Scientist: The surface this nanobody covers on the acetyltransferase YpeA spans strand, helix and loop, with arginines lying near acidic residues.

The target is: MNDSRIRAAGPEDLDAVLAFWKTAAEGTSISDDRPGVERLVTRDPGALILAEDGDELVGTVIAGFDGWRCHLYRLAVHPYHRRQGVGRALLAAAENRFVALGGRRADAMVLVRNETAQHAWRAAGYAAEEQWRRWVKPLA

The starting binder is: EVQLVESGGGLVQAGGSLRLSCVASGIIPNIIRTAWYRQPPGNERDWVATIRKTKAYYADSVKGRFTVSRDNAKNTLYLQMNSLEPEDTATYYCWDDDLMIWGQGTLVTVSS

Structure prediction before any mutation:
């Protein structure tokens, strides 16, 4: 069922990853910061996790550990490979990484209106926390 | 348990050469996605080179001077470092992106 190979990305993978996110983010215009992602993978080579089917990139997740807390970003599965266990394999790899690093809780940001994603996250053992609101400020 | 063990570090004069080795212990079916990183004293870890199958990738700062290669029969990754400069002084680490593990590191010191 889940034949995808899970591995960490290196800087040599970033062009493929950025191209993949344009497809897997449902065609939205996501402005990705290549220098930022390059810093991520260079400083923390285990943080960007890939799923591949053969030589084809079919999924990603960022398992961000800041030395204190565990954050999930950019969980994406190629549309043609959805519902084949790729997302579950990526989450398992990210969670295993967090546990090995001493993490006790992982979080993700999930759109309020995206009920399909919310069901998938709940099935994976995550629960919404409604007492918090994300506050943001541009720094550049 | 799988471990990566680096060797070949040492003191070398500027302009010299060193060859680093990274030996994988245990049963690793194929060491085709291994990389070299380095950490200069007092600085963050930087990427040096990656080899995947037969294709090699290098950081700009080492292109033309360093060559990464692999001997699958010995489960060994090599880094040939030529034309060494004092700025190459660092602890060099082997990284496996399948197992997501590091080696212990080997120190390279390049003197003027």
């Amino acid at each position: 069922m889940n034949d995808s190979r899970i591995r960490a990305a290196g800087p040599e993978d970033l062009d493929a990853v950025l191209a993949f996110w344009k497809t897997a983010a449902e065609g939205t215009s996501i402005s990705d910061d290549r220098p930022g992602v390059e810093r991520l993978v260079t400083r923390d080579p285990g943080a960007l996790i890939l799923a591949e089917d053969g030589d084809e990139l079919v999924g990603t997740v960022i398992a961000g550990f800041d030395g204190w807390r565990c954050h999930l970003y950019r969980l994406a599965v190629h549309p043609y490979h959805r519902r084949q266990g790729v997302g579950r394999a990526l989450l398992a790899a990210a969670e295993n990484r967090f546990v090995a690093l001493g993490g006790r809780r992982a979080d993700a940001m999930v759109l309020v209106r995206n009920e399909t994603a919310q069901h998938a996250w709940r099935a994976a053992g995550y629960a919404a926390e409604e007492q918090w609101r994300r506050w943001v400020k541009p720094l550049a | 348990e799988v471990q990566l063990v680096e060797s070949g570090g040492g003191l070398v004069q500027a302009g010299g050469s060193l060859r680093l080795s990274c030996v994988a212990s245990g049963i690793i079916p194929n060491i085709i996605r291994t990389a070299w990183y380095r950490q200069p004293p007092g600085n963050e870890r930087d990427w040096v080179a990656t080899i995947r199958k037969t294709k090699a990738y290098y950081a700009d700062s080492v292109k033309g001077r360093f060559t990464v290669s692999r001997d699958n029969a010995k489960n060994t990754l090599y880094l040939q470092m030529n034309s060494l400069e004092p700025e190459d002084t660092a602890t060099y680490y082997c990284w496996d992106d399948d197992l997501m593990i590091w080696g212990q590191g080997t120190l390279v010191t390049v003197s003027s």

Colleague: None of these binders has been made or tested, so structures and outcomes alike are computed. Numbering runs sequentially along each chain, without an antibody scheme.

Scientist: Is the design with aspartate 97 to serine, in CDR3, predicted to be the better binder?

Colleague: Yes, predicted better, and it becomes the incumbent. Ser97 keeps the packing and the backbone-to-backbone hydrogen bond with target Ala8. It gives up a salt bridge to target Arg7 but removes a negative charge beside target Glu12, a relief that may outweigh the loss. Binder Arg45 also gains a hydrogen bond to the backbone of target Arg43.

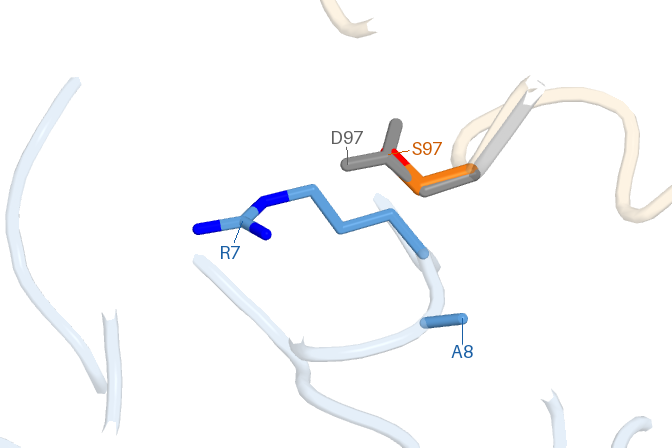
Aspartate 97 to serine, with the old side chain gray, the new one orange, and target Arg7 and Ala8 blue. The close-ups each come from a single predicted structure, whose polar contacts are dashed; the text follows the consensus of the predictions, so the two can differ.

Scientist: How does lysine 53 to serine, in CDR2, affect recognition of the target?

Colleague: Predicted recognition looks essentially the same, so the incumbent stays. Lys53 forms a salt bridge with target Asp55, while serine makes no lasting contact. That bridge apparently contributes little.

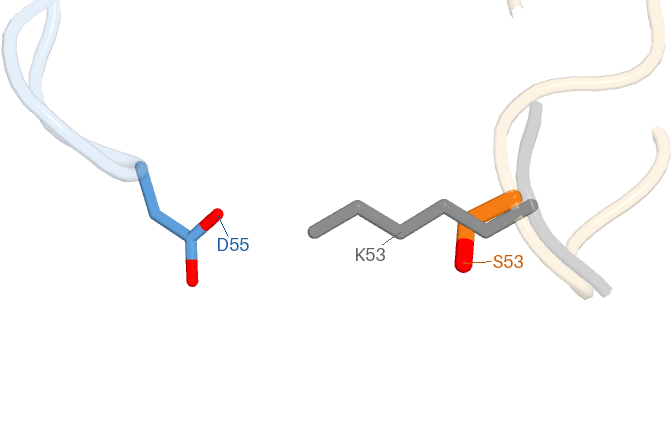
Lysine 53 to serine, with target Asp55.

Scientist: If the incumbent acquires tyrosine 57 to arginine, which way does binding move?

Colleague: Downward, the prediction says, so Tyr57 stays. This CDR2 ring rests against target Glu12. Arginine also packs there and adds a hydrogen bond to that residue's backbone, but forms no salt bridge. A flexible, charged chain may cover this spot less well than a ring.

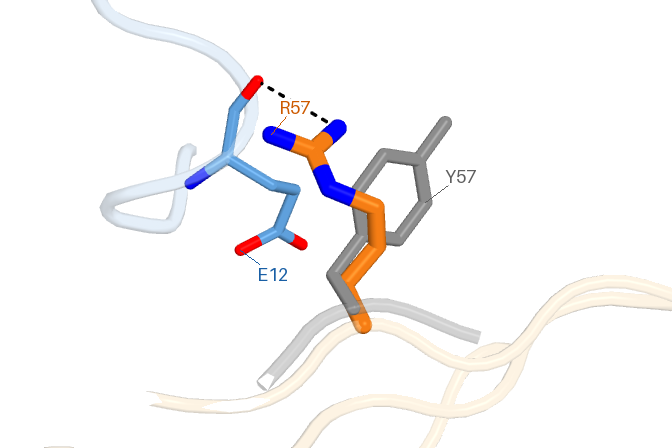
Tyrosine 57 to arginine, with target Glu12.

Scientist: Is binding preserved with serine 97 to threonine?

Colleague: Yes, essentially preserved in the prediction, and Ser97 remains. Both residues lie against target Ala8 and bond to its backbone, so the extra methyl group seems merely tolerated.

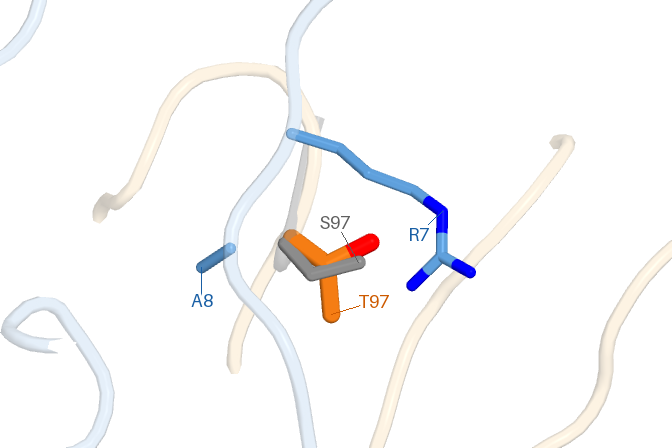
Serine 97 to threonine, with target Arg7 and Ala8.

Scientist: Assume tyrosine 57 to phenylalanine is introduced. Is binding predicted to drop?

Colleague: No, it's predicted to stay level, and the incumbent is unchanged. Either ring sits against target Glu12, suggesting that the hydroxyl is dispensable.

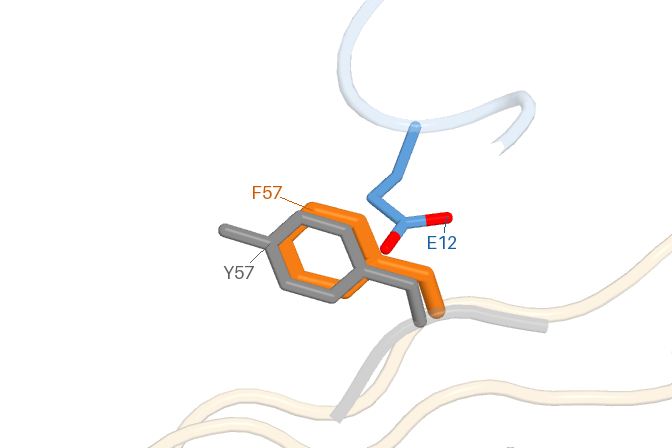
Tyrosine 57 to phenylalanine, with target Glu12.

Scientist: Would aspartate 98 to tyrosine, in CDR3, be a step backward?

Colleague: No, a predicted step forward, and this design is the new incumbent. Aspartate's salt bridge with target Arg5 gives way to tyrosine packing against target Arg5 and Arg7, while binder Arg45 loses its bond to target Arg43. Arginines offer broad surfaces to a ring, and covering them may be worth more than an ion pair that competes with water.

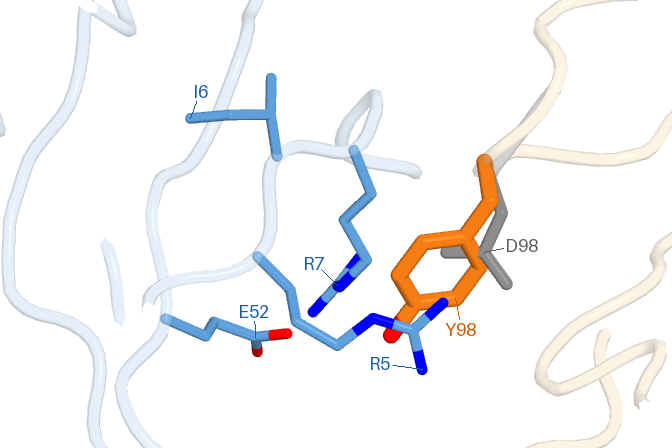
Aspartate 98 to tyrosine, with target Arg5, Ile6, Arg7 and Glu52.

Scientist: Does serine 97 to glutamate give a better predicted binder?

Colleague: No, predicted worse, so serine stays. Glutamate keeps the backbone bond to target Ala8 and forms a salt bridge with target Arg7, while packing against Ala8 passes to binder Trp95. But its charge lies near target Glu12 and Asp13, and repulsion probably outweighs the bridge, as it may with aspartate.

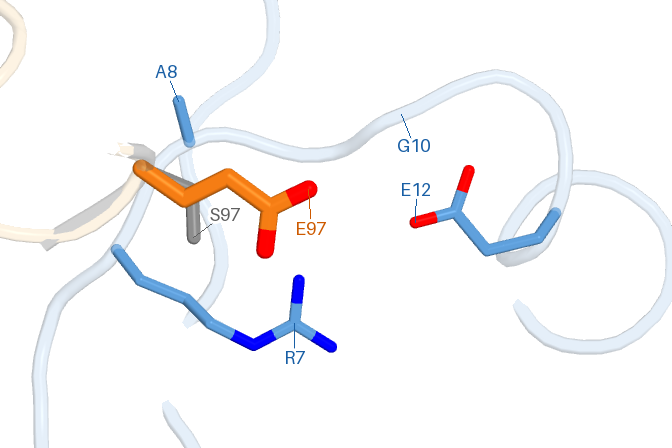
Serine 97 to glutamate, with target Arg7, Ala8, Gly10 and Glu12.

Scientist: What does serine 97 to tyrosine do to recognition?

Colleague: Modelled recognition is about the same, and the incumbent holds. Tyrosine retains serine's contacts with target Ala8 and also leans on target Arg7. There seems to be room for a large neutral residue, but no clear reward.

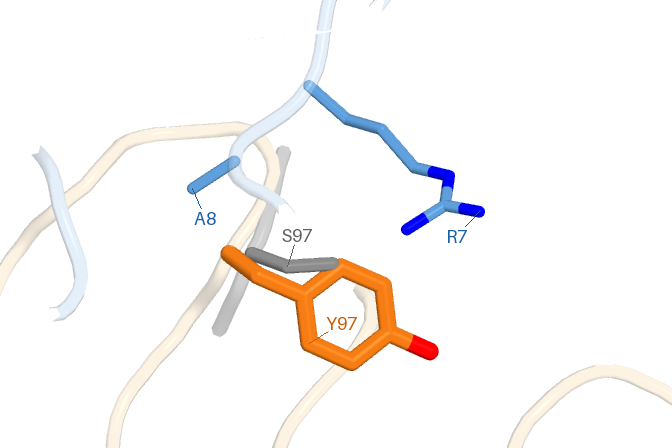
Serine 97 to tyrosine, with target Arg7 and Ala8.

Scientist: Suppose the incumbent takes on tyrosine 98 to histidine. Where does binding go?

Colleague: Probably nowhere; it's computed to stay flat, so Tyr98 is kept. Histidine still lies against target Arg7, and trades packing on target Arg5 for a hydrogen bond to the backbone of target Ile6. Those changes may roughly cancel.

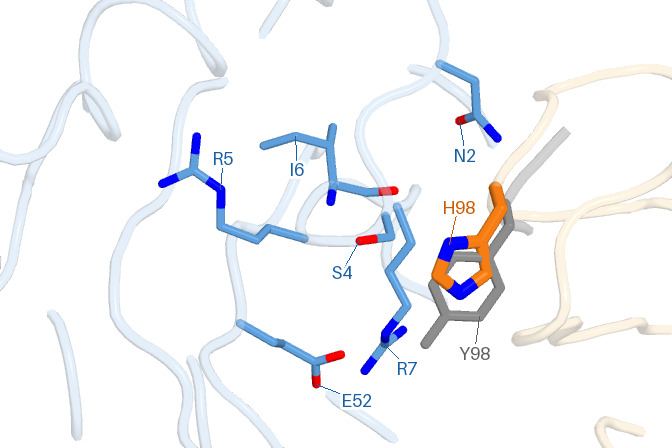
Tyrosine 98 to histidine, with target residues including Arg5, Ile6 and Arg7.

Scientist: Is binding preserved with arginine 52 to glycine, in CDR2?

Colleague: Preserved and improved, by prediction, making this the incumbent. Arg52 forms salt bridges with target Glu12 and Asp13 but sits close to the positive target Arg7. Glycine has no persistent contact.

Elsewhere, binder Arg45 regains its bond to target Arg43, binder Trp95 meets target Ala8, and binder Tyr98 reaches target Ile6. Binder Lys53 loses its salt bridge, and binder Ser97 its packing against Ala8. Removing bulk and repulsion may let the interface settle more favorably.

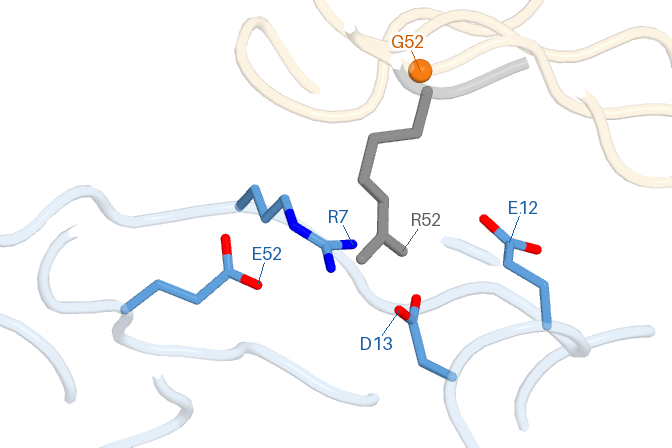
Arginine 52 to glycine, with target Arg7, Glu12, Asp13 and Glu52.

Scientist: With isoleucine 31 to leucine, is binding predicted to drop?

Colleague: No, it's predicted to hold level, and Ile31 stays. Neither isomer makes a stable contact with the target from this CDR1 position.

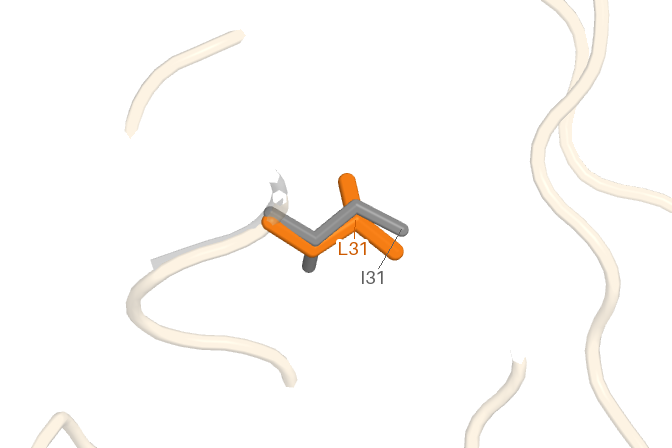
Isoleucine 31 to leucine, with no target residue near enough to draw.

Scientist: Would threonine 34 to isoleucine set the binder back?

Colleague: No, the prediction is more like standing still, and the edit is left out. It makes this CDR1 site more hydrophobic, but neither residue steadily engages the target.

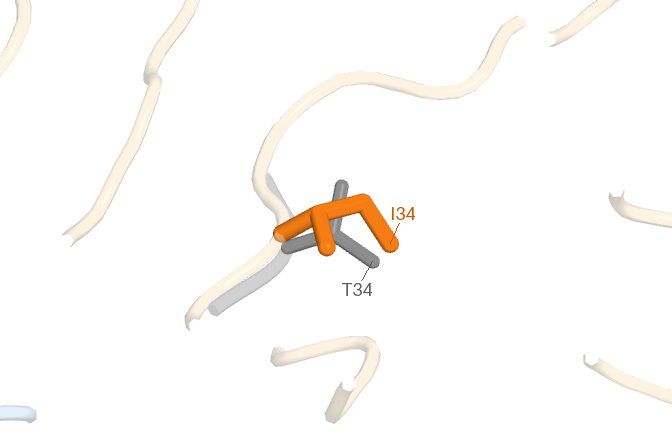
Threonine 34 to isoleucine, with no target residue close enough to show.

Scientist: Is the design with alanine 56 to threonine predicted to bind better?

Colleague: No, predicted comparable, so Ala56 remains. Although it adjoins binder Tyr57 in CDR2, this position has no sustained target contact before or after.

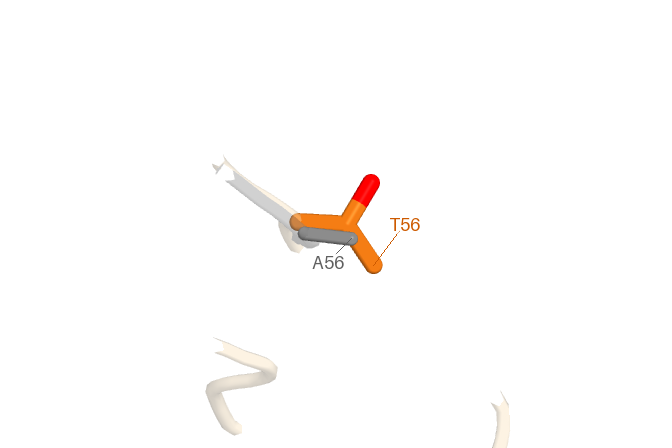
Alanine 56 to threonine, with no target residue within drawing range.

Scientist: How does recognition respond to serine 97 to arginine?

Colleague: Predicted recognition suffers greatly, and the incumbent stands. The backbone bond to target Ala8 survives and a salt bridge to target Glu12 forms, but the new charge lies beside target Arg7. Binder Arg33 loses its packing against both Arg7 and Glu12, though binder Lys53 recovers its bridge to target Asp55. Position 97 appears to meet repulsion with either charge, and arginine may also displace Arg33.

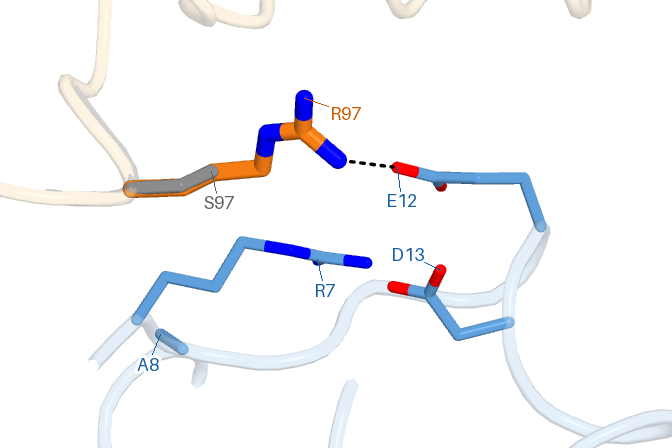
Serine 97 to arginine, with target Arg7, Ala8, Glu12 and Asp13.

Scientist: If the incumbent acquires isoleucine 28 to glycine, which direction does binding take?

Colleague: Most likely neither; predicted binding is flat, and Ile28 is retained. Neither residue holds a target contact from this part of CDR1. Binder Ser97 resumes packing against target Ala8, without evident benefit.

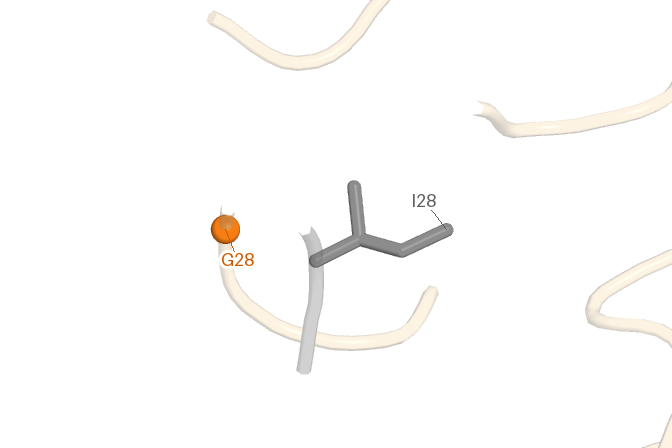
Isoleucine 28 to glycine, with no target residue near enough to appear.

Scientist: Is binding maintained with arginine 33 to leucine, in CDR1?

Colleague: No, it's predicted to be greatly reduced, so Arg33 stays. In the incumbent it packs against target Arg7 and Glu12 and forms salt bridges with target Glu12 and Asp13, despite Arg7's like charge. Leucine keeps none of this.

Binder Trp47 also leaves target Pro11, and binder Thr50 and Arg45 lose their hydrogen bonds to target Glu12 and Arg43, respectively. Binder Tyr37 gains bonds to the backbone of target Val41 and Thr42. That shift suggests Arg33 anchors the whole arrangement.

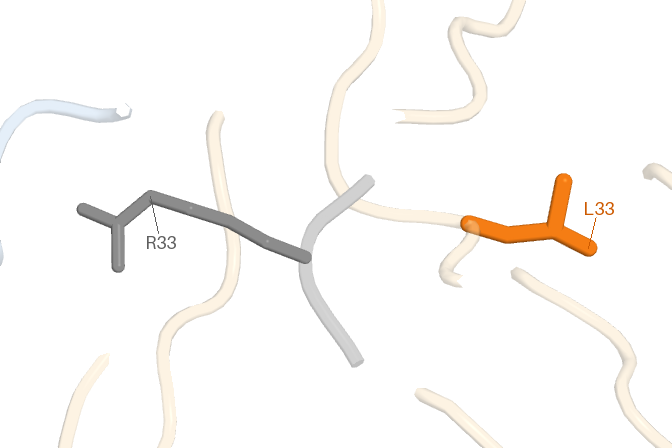
Arginine 33 to leucine, with the old binder overlaid on the new pose and no target residue close enough to draw.

Scientist: Assume leucine 99 to alanine. Is binding expected to fall?

Colleague: No, it's expected to stay level, and Leu99 is kept. Its CDR3 neighbors touch the target, but neither leucine nor alanine does so consistently.

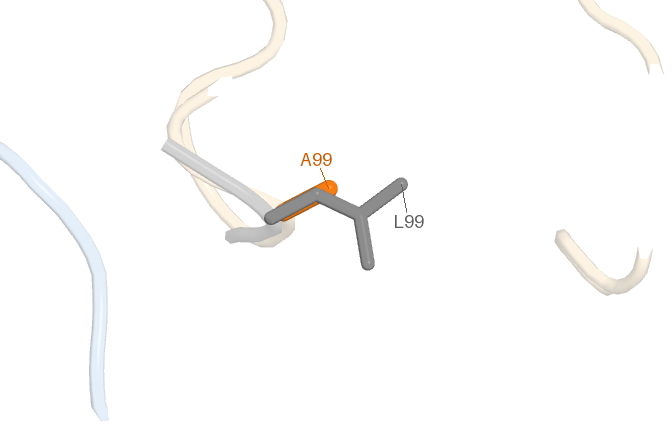
Leucine 99 to alanine, with no target residue near enough to show.

Scientist: Which design is best overall?

Colleague: The one combining aspartate 97 to serine, aspartate 98 to tyrosine and arginine 52 to glycine. It is predicted to bind far better than the start, and its interface is modelled with confidence.

Its sequence is: EVQLVESGGGLVQAGGSLRLSCVASGIIPNIIRTAWYRQPPGNERDWVATIGKTKAYYADSVKGRFTVSRDNAKNTLYLQMNSLEPEDTATYYCWDSYLMIWGQGTLVTVSS

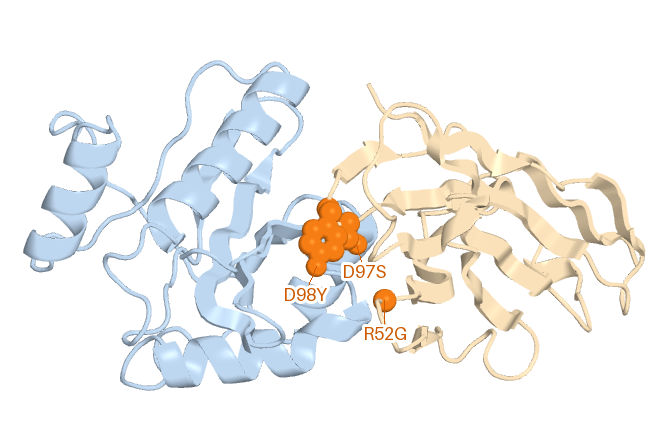
The final complex, with the target pale blue, the binder pale orange and side chains that differ from the start as orange spheres.

Scientist: What does this target want from a binder?

Colleague: The predictions favor arginine at binder position 33, paired with target Glu12 and Asp13. They favor a ring at 98, tyrosine or histidine, against target Arg7, and another at 57, tyrosine or phenylalanine, against target Glu12. Position 97 bonds to target Ala8 through its backbone and does best uncharged, while glycine beats arginine at 52.

Around these, binder Tyr37, Trp95 and Trp102 cover target Pro45, binder Trp47 covers target Pro11, and binder Met100 lies against target Arg7, Ala8 and Ile49, though no edit tests those side chains.

The predictions argue against leucine at 33, arginine at 57 and either charge at 97. With opposite charges so close together on this target, a side chain that gains a salt bridge can also meet repulsion next door.